Researcher: The target is UPF0102 protein A2763_04520.

Target sequence: MRKNVGKGGEDIACQFLERKGYKIVERNYRQKWGEIDIIAEKEGTVRFVEVKTVSRENPSYRPEELIHTTKLRKVARTAALYMEGKQDNREFQIDAVTVVMNEVTRIARCKLFEQVLEDNL

Starting nanobody, numbered sequentially: QVQLQESGGGLVQPGGSLRLSCAASGTTVSRNFMGWYRQAPGKERELVASIAPYGYALYAESVEGRFTISRDNVKNTLYLQMNSLKPEDTAMYYCRDEDSESWGQGTQVTVSS

Predicted structure:
């Protein structure tokens, strides 16, 4: 049986987000045109959150370098379709969480990046 | 329902150690996200450490390397080992079951020369 390291990372991200005032609405939203890891609400806005889980810190990379702009643009397109389909007129934004899970020490670290695509032209 | 009882707080000199315990009933410590929080006078309550059901721990930056969260699944008890204590660690420490959102009543830790 394989360990649930990747699934564990998303669960840790959800707890971390809740401590930051996010209310989790839905997880693992999947459509044929896109996927969203976490859909949440905070301060009257809808937050579409991409979670990136890695198994250790790499001193050659900063955590924000693990968040790929191409993937985030796909999330943004899927988010817009989600809002249209729900007829939800609230503002929304794309956020990201990095979760570094050290399998040896069993220590996790989270960082939140809000509005990662504010100016996506 | 869920009851959480903290113990192990007290007065300690800088550089000293304490171990906090949180005895739980009405919940299963090994199956839930569990956490230790603290609140210093005039400050908001903040996370110190949390532990996931599958054993990954997350720490506040200010305590990483000095504090260790752990649990005893047989005794249904959560622990916080606090080493190299500093005056800044002075606070009321609370145990929380994150899934039920239940709090203990707290135990005071005072680090003073």
């Amino acid at each position: 049986m394989r360990k649930n390291v990747g699934k564990g990372g998303e669960d840790i991200a959800c707890q971390f987000l809740e401590r930051k005032g996010y209310k989790i609405v839905e997880r693992n939203y999947r459509q044929k045109w896109g996927e969203i890891d976490i859909i949440a609400e905070k301060e009257g806005t809808v937050r579409f959150v991409e979670v990136k889980t890695v198994s250790r810190e790499n001193p050659s990379y900063r955590p924000e370098e693990l968040i790929h702009t191409t993937k985030l643009r796909k999330v943004a397109r899927t988010a817009a379709l989600y809002m249209e389909g729900k007829q939800d007129n609230r503002e929304f934004q794309i956020d990201a969480v990095t979760v570094v899970m050290n399998e040896v020490t069993r220590i996790a670290r989270c960082k939140l990046f809000e509005q990662v695509l504010e100016d996506n032209l | 329902q869920v009851q959480l009882q903290e113990s192990g707080g007290g007065l300690v000199q800088p550089g000293g150690s304490l171990r906090l315990s949180c005895a739980a009933s009405g919940t299963t410590v090994s199956r839930n996200f569990m956490g230790w929080y603290r609140q210093a006078p005039g400050k908001e309550r903040e996370l110190v450490a949390s532990i996931a059901p599958y054993g990954y721990a997350l720490y506040a930056e200010s305590v990483e390397g000095r504090f260790t969260i752990s649990r005893d699944n047989v005794k249904n008890t959560l622990y916080l080992q606090m080493n190299s204590l500093k005056p800044e660690d002075t606070a009321m420490y609370y145990c929380r079951d994150e899934d039920s959102e239940s709090w203990g009543q707290g135990t005071q830790v005072t680090v003073s020369s």

Modeller: All structures and binding effects here are computed, not measured.

Researcher: What happens with S50D, G55F and Y56N in the binder's CDR2?

Modeller: The calculation strongly disfavors this design. Originally, Y56 lies against target M101, E103 and R106, while S50 and G55 graze target R19 and R106, respectively. The mutant cannot be placed reliably, and no single mutation can be blamed.

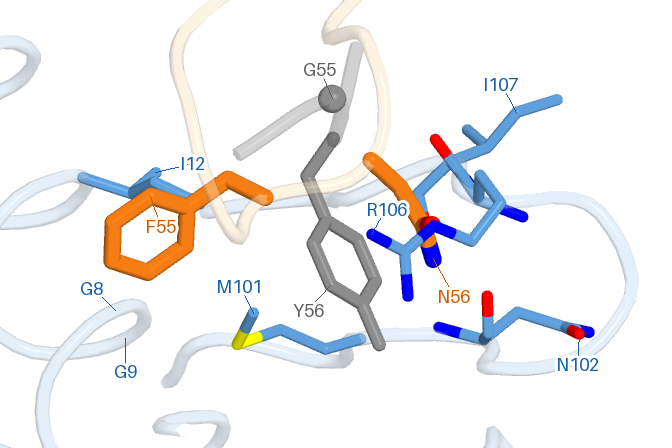
Y56N and G55F overlaid on the earlier pose near target M101 and R106, with old side chains gray, new ones orange and target residues blue. Dashes in these pictures mark polar contacts in a single prediction; the discussion ignores those that don't recur across predictions.

Researcher: And Y54G, also in CDR2?

Modeller: It is favored and becomes the baseline. Glycine gives up tyrosine's packing on target G8 and hydrogen bond to D11, but keeps the backbone hydrogen bond to target R106. Those losses don't explain the gain; perhaps glycine lets the loop settle more comfortably.

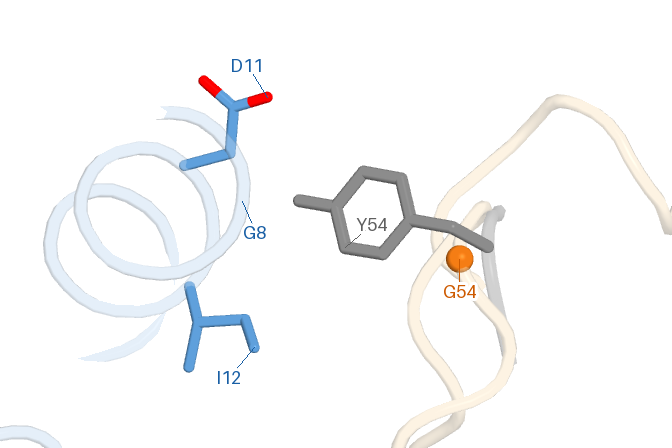
Y54G beside target G8, D11 and I12.

Researcher: What about Y56H?

Modeller: That is strongly disfavored. In the baseline, tyrosine contacts target M101, E103, R106 and A108 and hydrogen-bonds to R106. Histidine yields no dependable binding geometry, suggesting that a smaller, more polar ring suits this patch poorly.

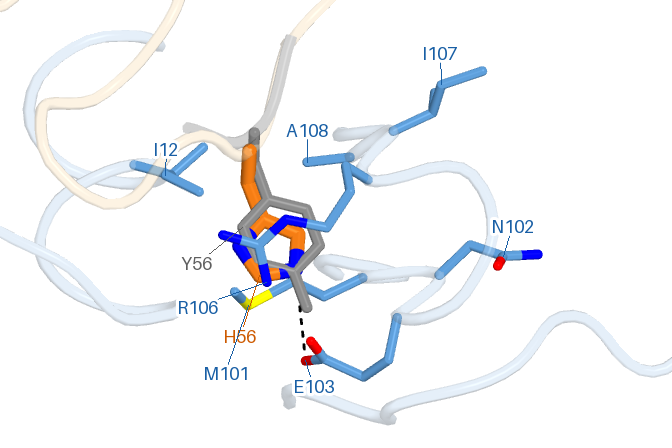
Y56H among target M101, E103, R106 and A108.

Researcher: How do Y56F and A57I fare together?

Modeller: They are heavily disfavored. F56 reaches target I12 but loses the A108 contact and R106 hydrogen bond. I57 retains alanine's backbone pairing with target R106 and A108. Elsewhere, the binder gains contacts with target Q15 and F16, while its A52 leaves target I12 and its L58 leaves target A108, so the fit may have shifted.

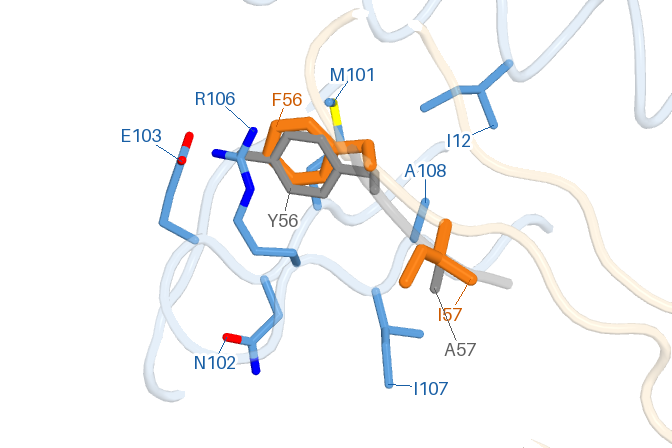
Y56F and A57I with target I12, M101, R106 and A108.

Researcher: What does E98N do in CDR3?

Modeller: The calculation disfavors it by a wide margin. Glutamate rests against target Q15, which the shorter asparagine hardly reaches. Binder Y56 and L58 also lose target A108, and L58 loses target I12. Removing a negative charge near target R19 might contribute.

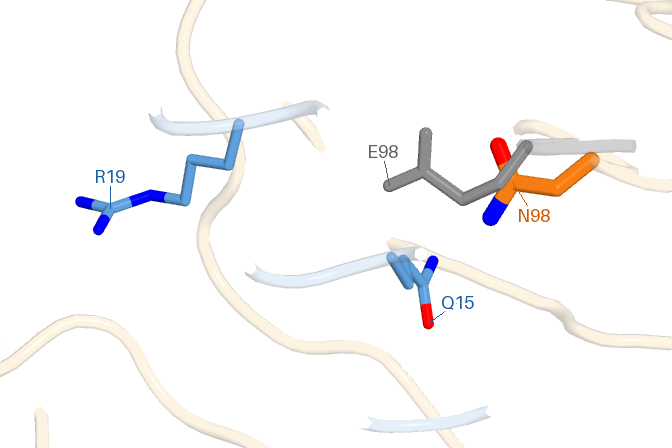
E98N near target Q15 and R19.

Researcher: Suppose E98N comes with Y56F and the CDR1 mutation F33L?

Modeller: This design is disfavored. L33 keeps target D11 and Q15 but loses I12, F56 loses target A108 and the R106 hydrogen bond, and N98 only brushes Q15. Binder L47 moves from target R19 to Q15, S50 gains a hydrogen bond to Q15, and L58 leaves target A108. The mutations' effects cannot be separated here.

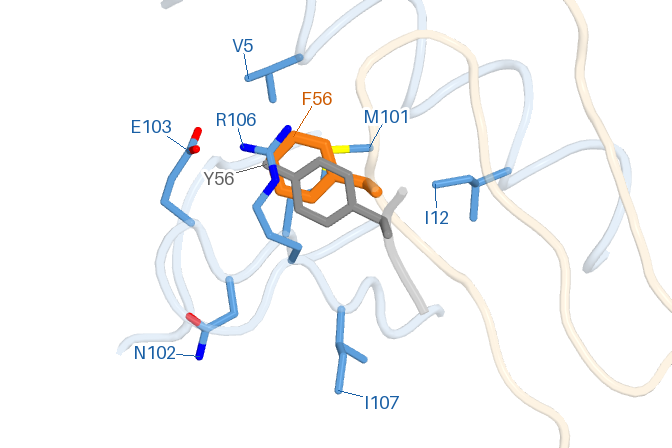
Y56F with target I12, M101, E103 and R106.

Researcher: And Y56F alone?

Modeller: The calculation is essentially indifferent, so the baseline stays. Phenylalanine preserves the packing on target M101, E103, R106 and A108 without the hydrogen bond, so the hydroxyl seems dispensable. That implicates A57I, at least alongside F56, in the earlier pair's decline.

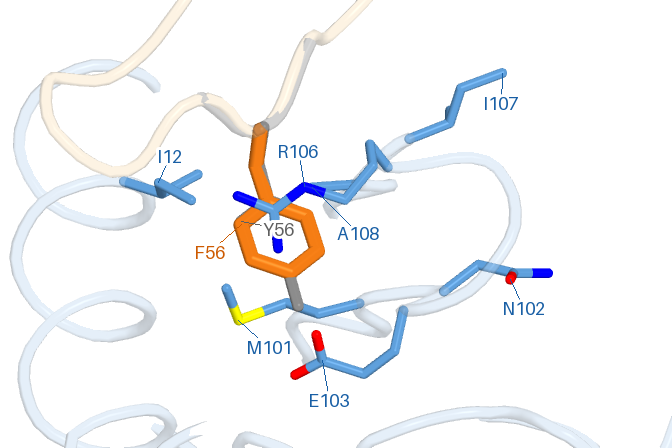
Y56F against target M101, E103, R106 and A108.

Researcher: What about G55S next door?

Modeller: Serine is disfavored. Both residues merely skim target R106, so the contacts offer no explanation. The turn may need a backbone shape that glycine adopts more easily.

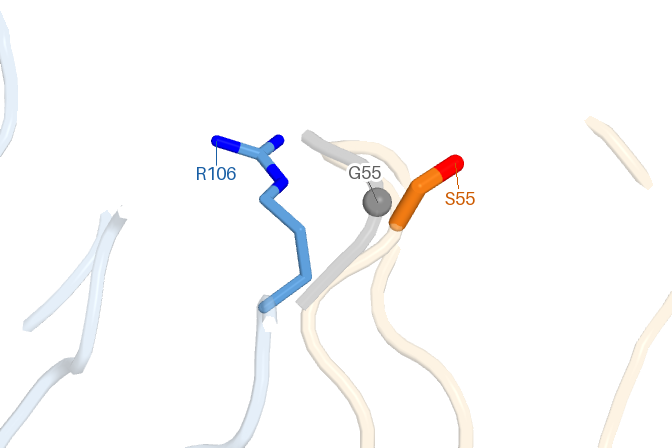
G55S beside target R106.

Researcher: How does S50W fare, at the start of CDR2?

Modeller: The calculation disfavors it. Serine scarcely reaches target R19, whereas tryptophan lies against Q15, F16 and R19 on the target helix. Added contact need not improve a design, and this ring may be too bulky for the space.

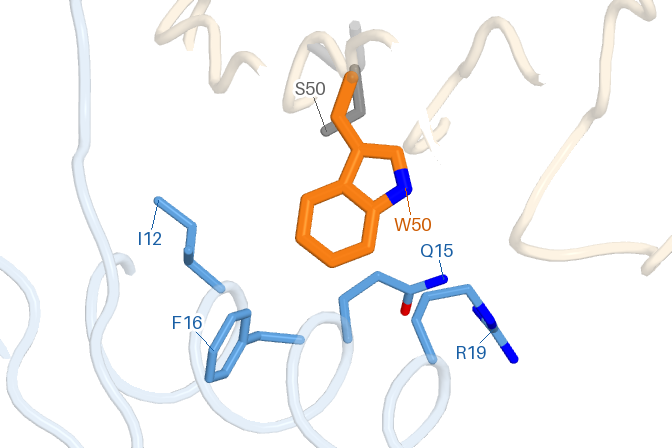
S50W with target Q15, F16 and R19.

Researcher: What if F33L and E98N are combined with L58F in CDR2?

Modeller: That design is favored, and all three mutations enter the baseline. L58 touched target I12 and A108; F58 spans I12, Q15, F16 and C110, a largely hydrophobic patch between helix and strand that plausibly suits an aromatic ring. L33 again loses target I12, and N98 hardly meets Q15.

In the binder's framework, E46 gains a salt bridge to target R19, and L47 gains a backbone hydrogen bond to R19 and packing on Q15. Binder A52 and Y56 lose target I12 and A108, respectively. Since F33L and E98N were disfavored with Y56F, L58F may be the important difference, but it is not tested alone.

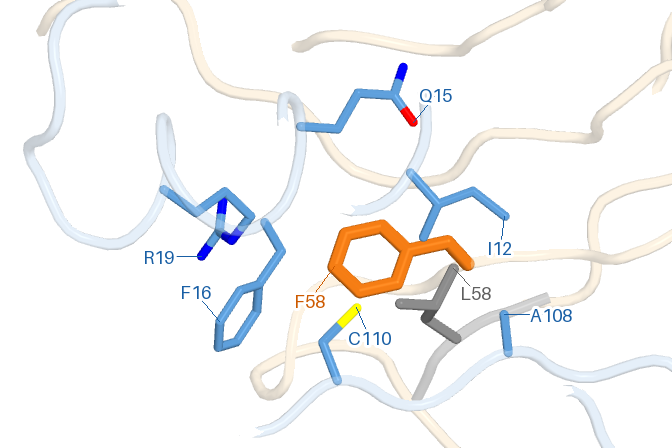
L58F among target I12, Q15, F16 and C110.

Researcher: What does Y56F do on this baseline?

Modeller: It comes out about level and is not kept. Tyrosine contacts target M101 and R106, and phenylalanine adds E103 with no clear predicted benefit.

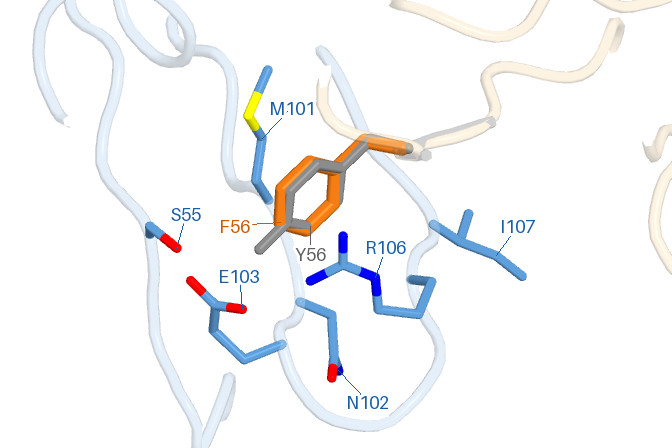
Y56F near target M101, E103 and R106.

Researcher: And Y59H, at the end of CDR2?

Modeller: It is disfavored by the calculation. Tyrosine leans on target I107, while histidine makes only glancing contact, and binder F58 loses target Q15. The larger ring probably covers the hydrophobic isoleucine better.

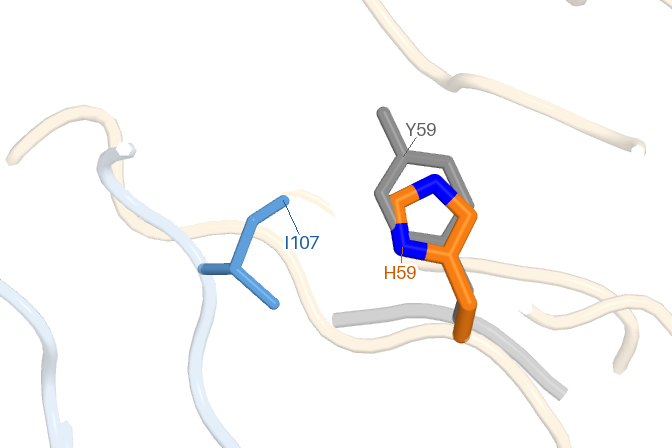
Y59H beside target I107.

Researcher: How about S50G, F58V and Y59V?

Modeller: The combination is strongly disfavored, with no reliable placement on the target. It removes the serine hydroxyl that now bonds to target Q15, the ring spanning target I12 to C110, and the ring on target I107. Smaller side chains probably leave gaps, though each one's share is unknown.

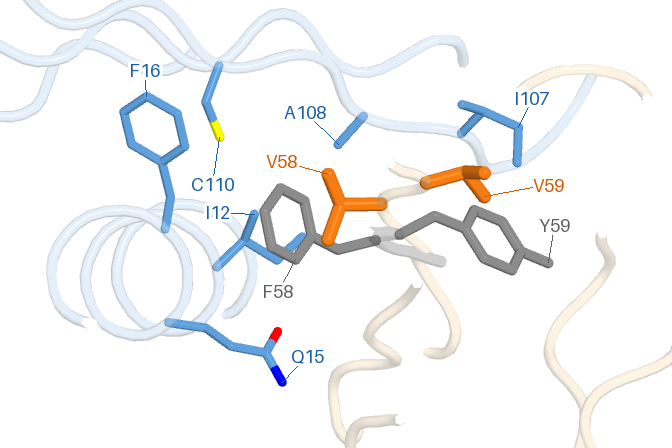
F58V and Y59V with target I12, F16, I107 and C110.

Researcher: What happens when A52T joins Y56F in CDR2?

Modeller: The calculation favors the pair, making it the baseline. Alanine had no lasting target contact, whereas threonine reaches target I12, perhaps through its methyl group. F56 adds target N102 and E103 to tyrosine's M101 and R106 contacts. Y56F alone was neutral, which points to A52T, either by itself or in concert with F56.

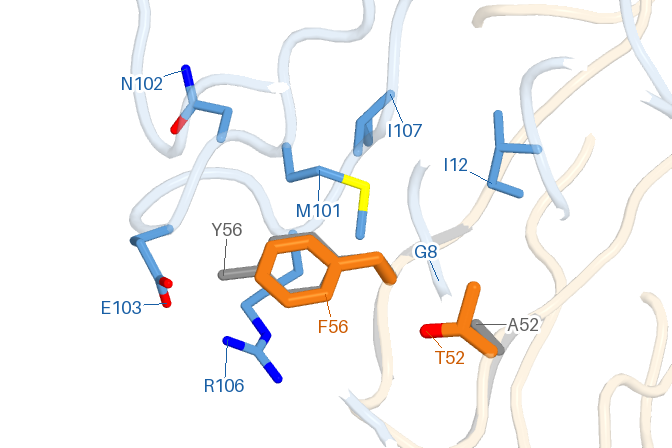
A52T and Y56F with target I12, M101, N102, E103 and R106.

Researcher: And R31E in CDR1 with A57M?

Modeller: They are neither favored nor disfavored, so the baseline stands. Neither residue at binder position 31 steadily engages the target. M57 keeps the backbone bonds to target R106 and A108 and adds packing on R106, while binder F56 loses target N102.

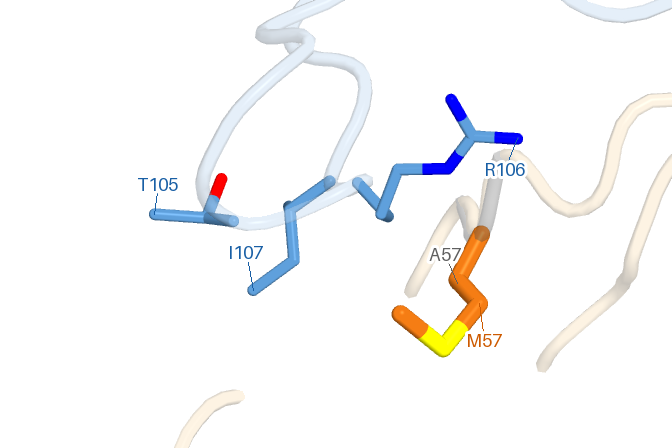
A57M beside target T105, R106 and I107.

Researcher: What about R31W with F56H?

Modeller: The calculation strongly disfavors them. R31 had no stable contact, but F56 covered target M101, N102, E103 and R106, and the mutant gives no trustworthy complex. This echoes Y56H, although R31W could contribute.

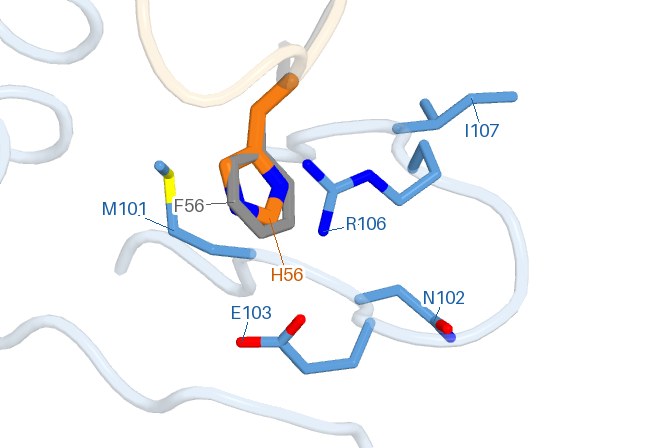
F56H overlaid on the earlier pose near target M101, N102, E103 and R106.

Researcher: Which design is best overall?

Modeller: The one carrying F33L, A52T, Y54G, Y56F, L58F and E98N. It is strongly favored over the start, and its interface is predicted with confidence.

Its sequence: QVQLQESGGGLVQPGGSLRLSCAASGTTVSRNLMGWYRQAPGKERELVASITPGGFAFYAESVEGRFTISRDNVKNTLYLQMNSLKPEDTAMYYCRDNDSESWGQGTQVTVSS

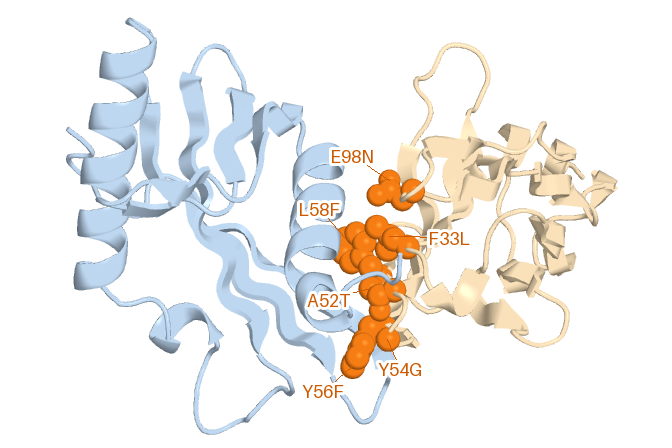
The final complex, with the target pale blue, the binder pale orange and side chains that differ from the start as orange spheres.

Researcher: What does this target want from a binder?

Modeller: The predictions favor a CDR2 that bridges the target's helix and strands. That means phenylalanine or tyrosine at binder position 56 against target M101 and R106, phenylalanine at 58 over target I12, F16 and C110, and tyrosine at 59 on target I107. They also favor threonine at 52 against target I12, glycines at 54 and 55, and a small serine at 50 bonding to target Q15. Position 57 pairs its backbone with target R106 and A108, and accepts alanine or methionine. In the framework, binder E46 and E64 form salt bridges with target R19 and R109, respectively, and L47 rests on the target helix.

The predictions argue against histidine at 56 or 59, serine at 55, tryptophan at 50, shrinking 50, 58 and 59 together, and probably isoleucine at 57. E98N is strongly disfavored alone, and is favored only as part of a change with F33L and L58F.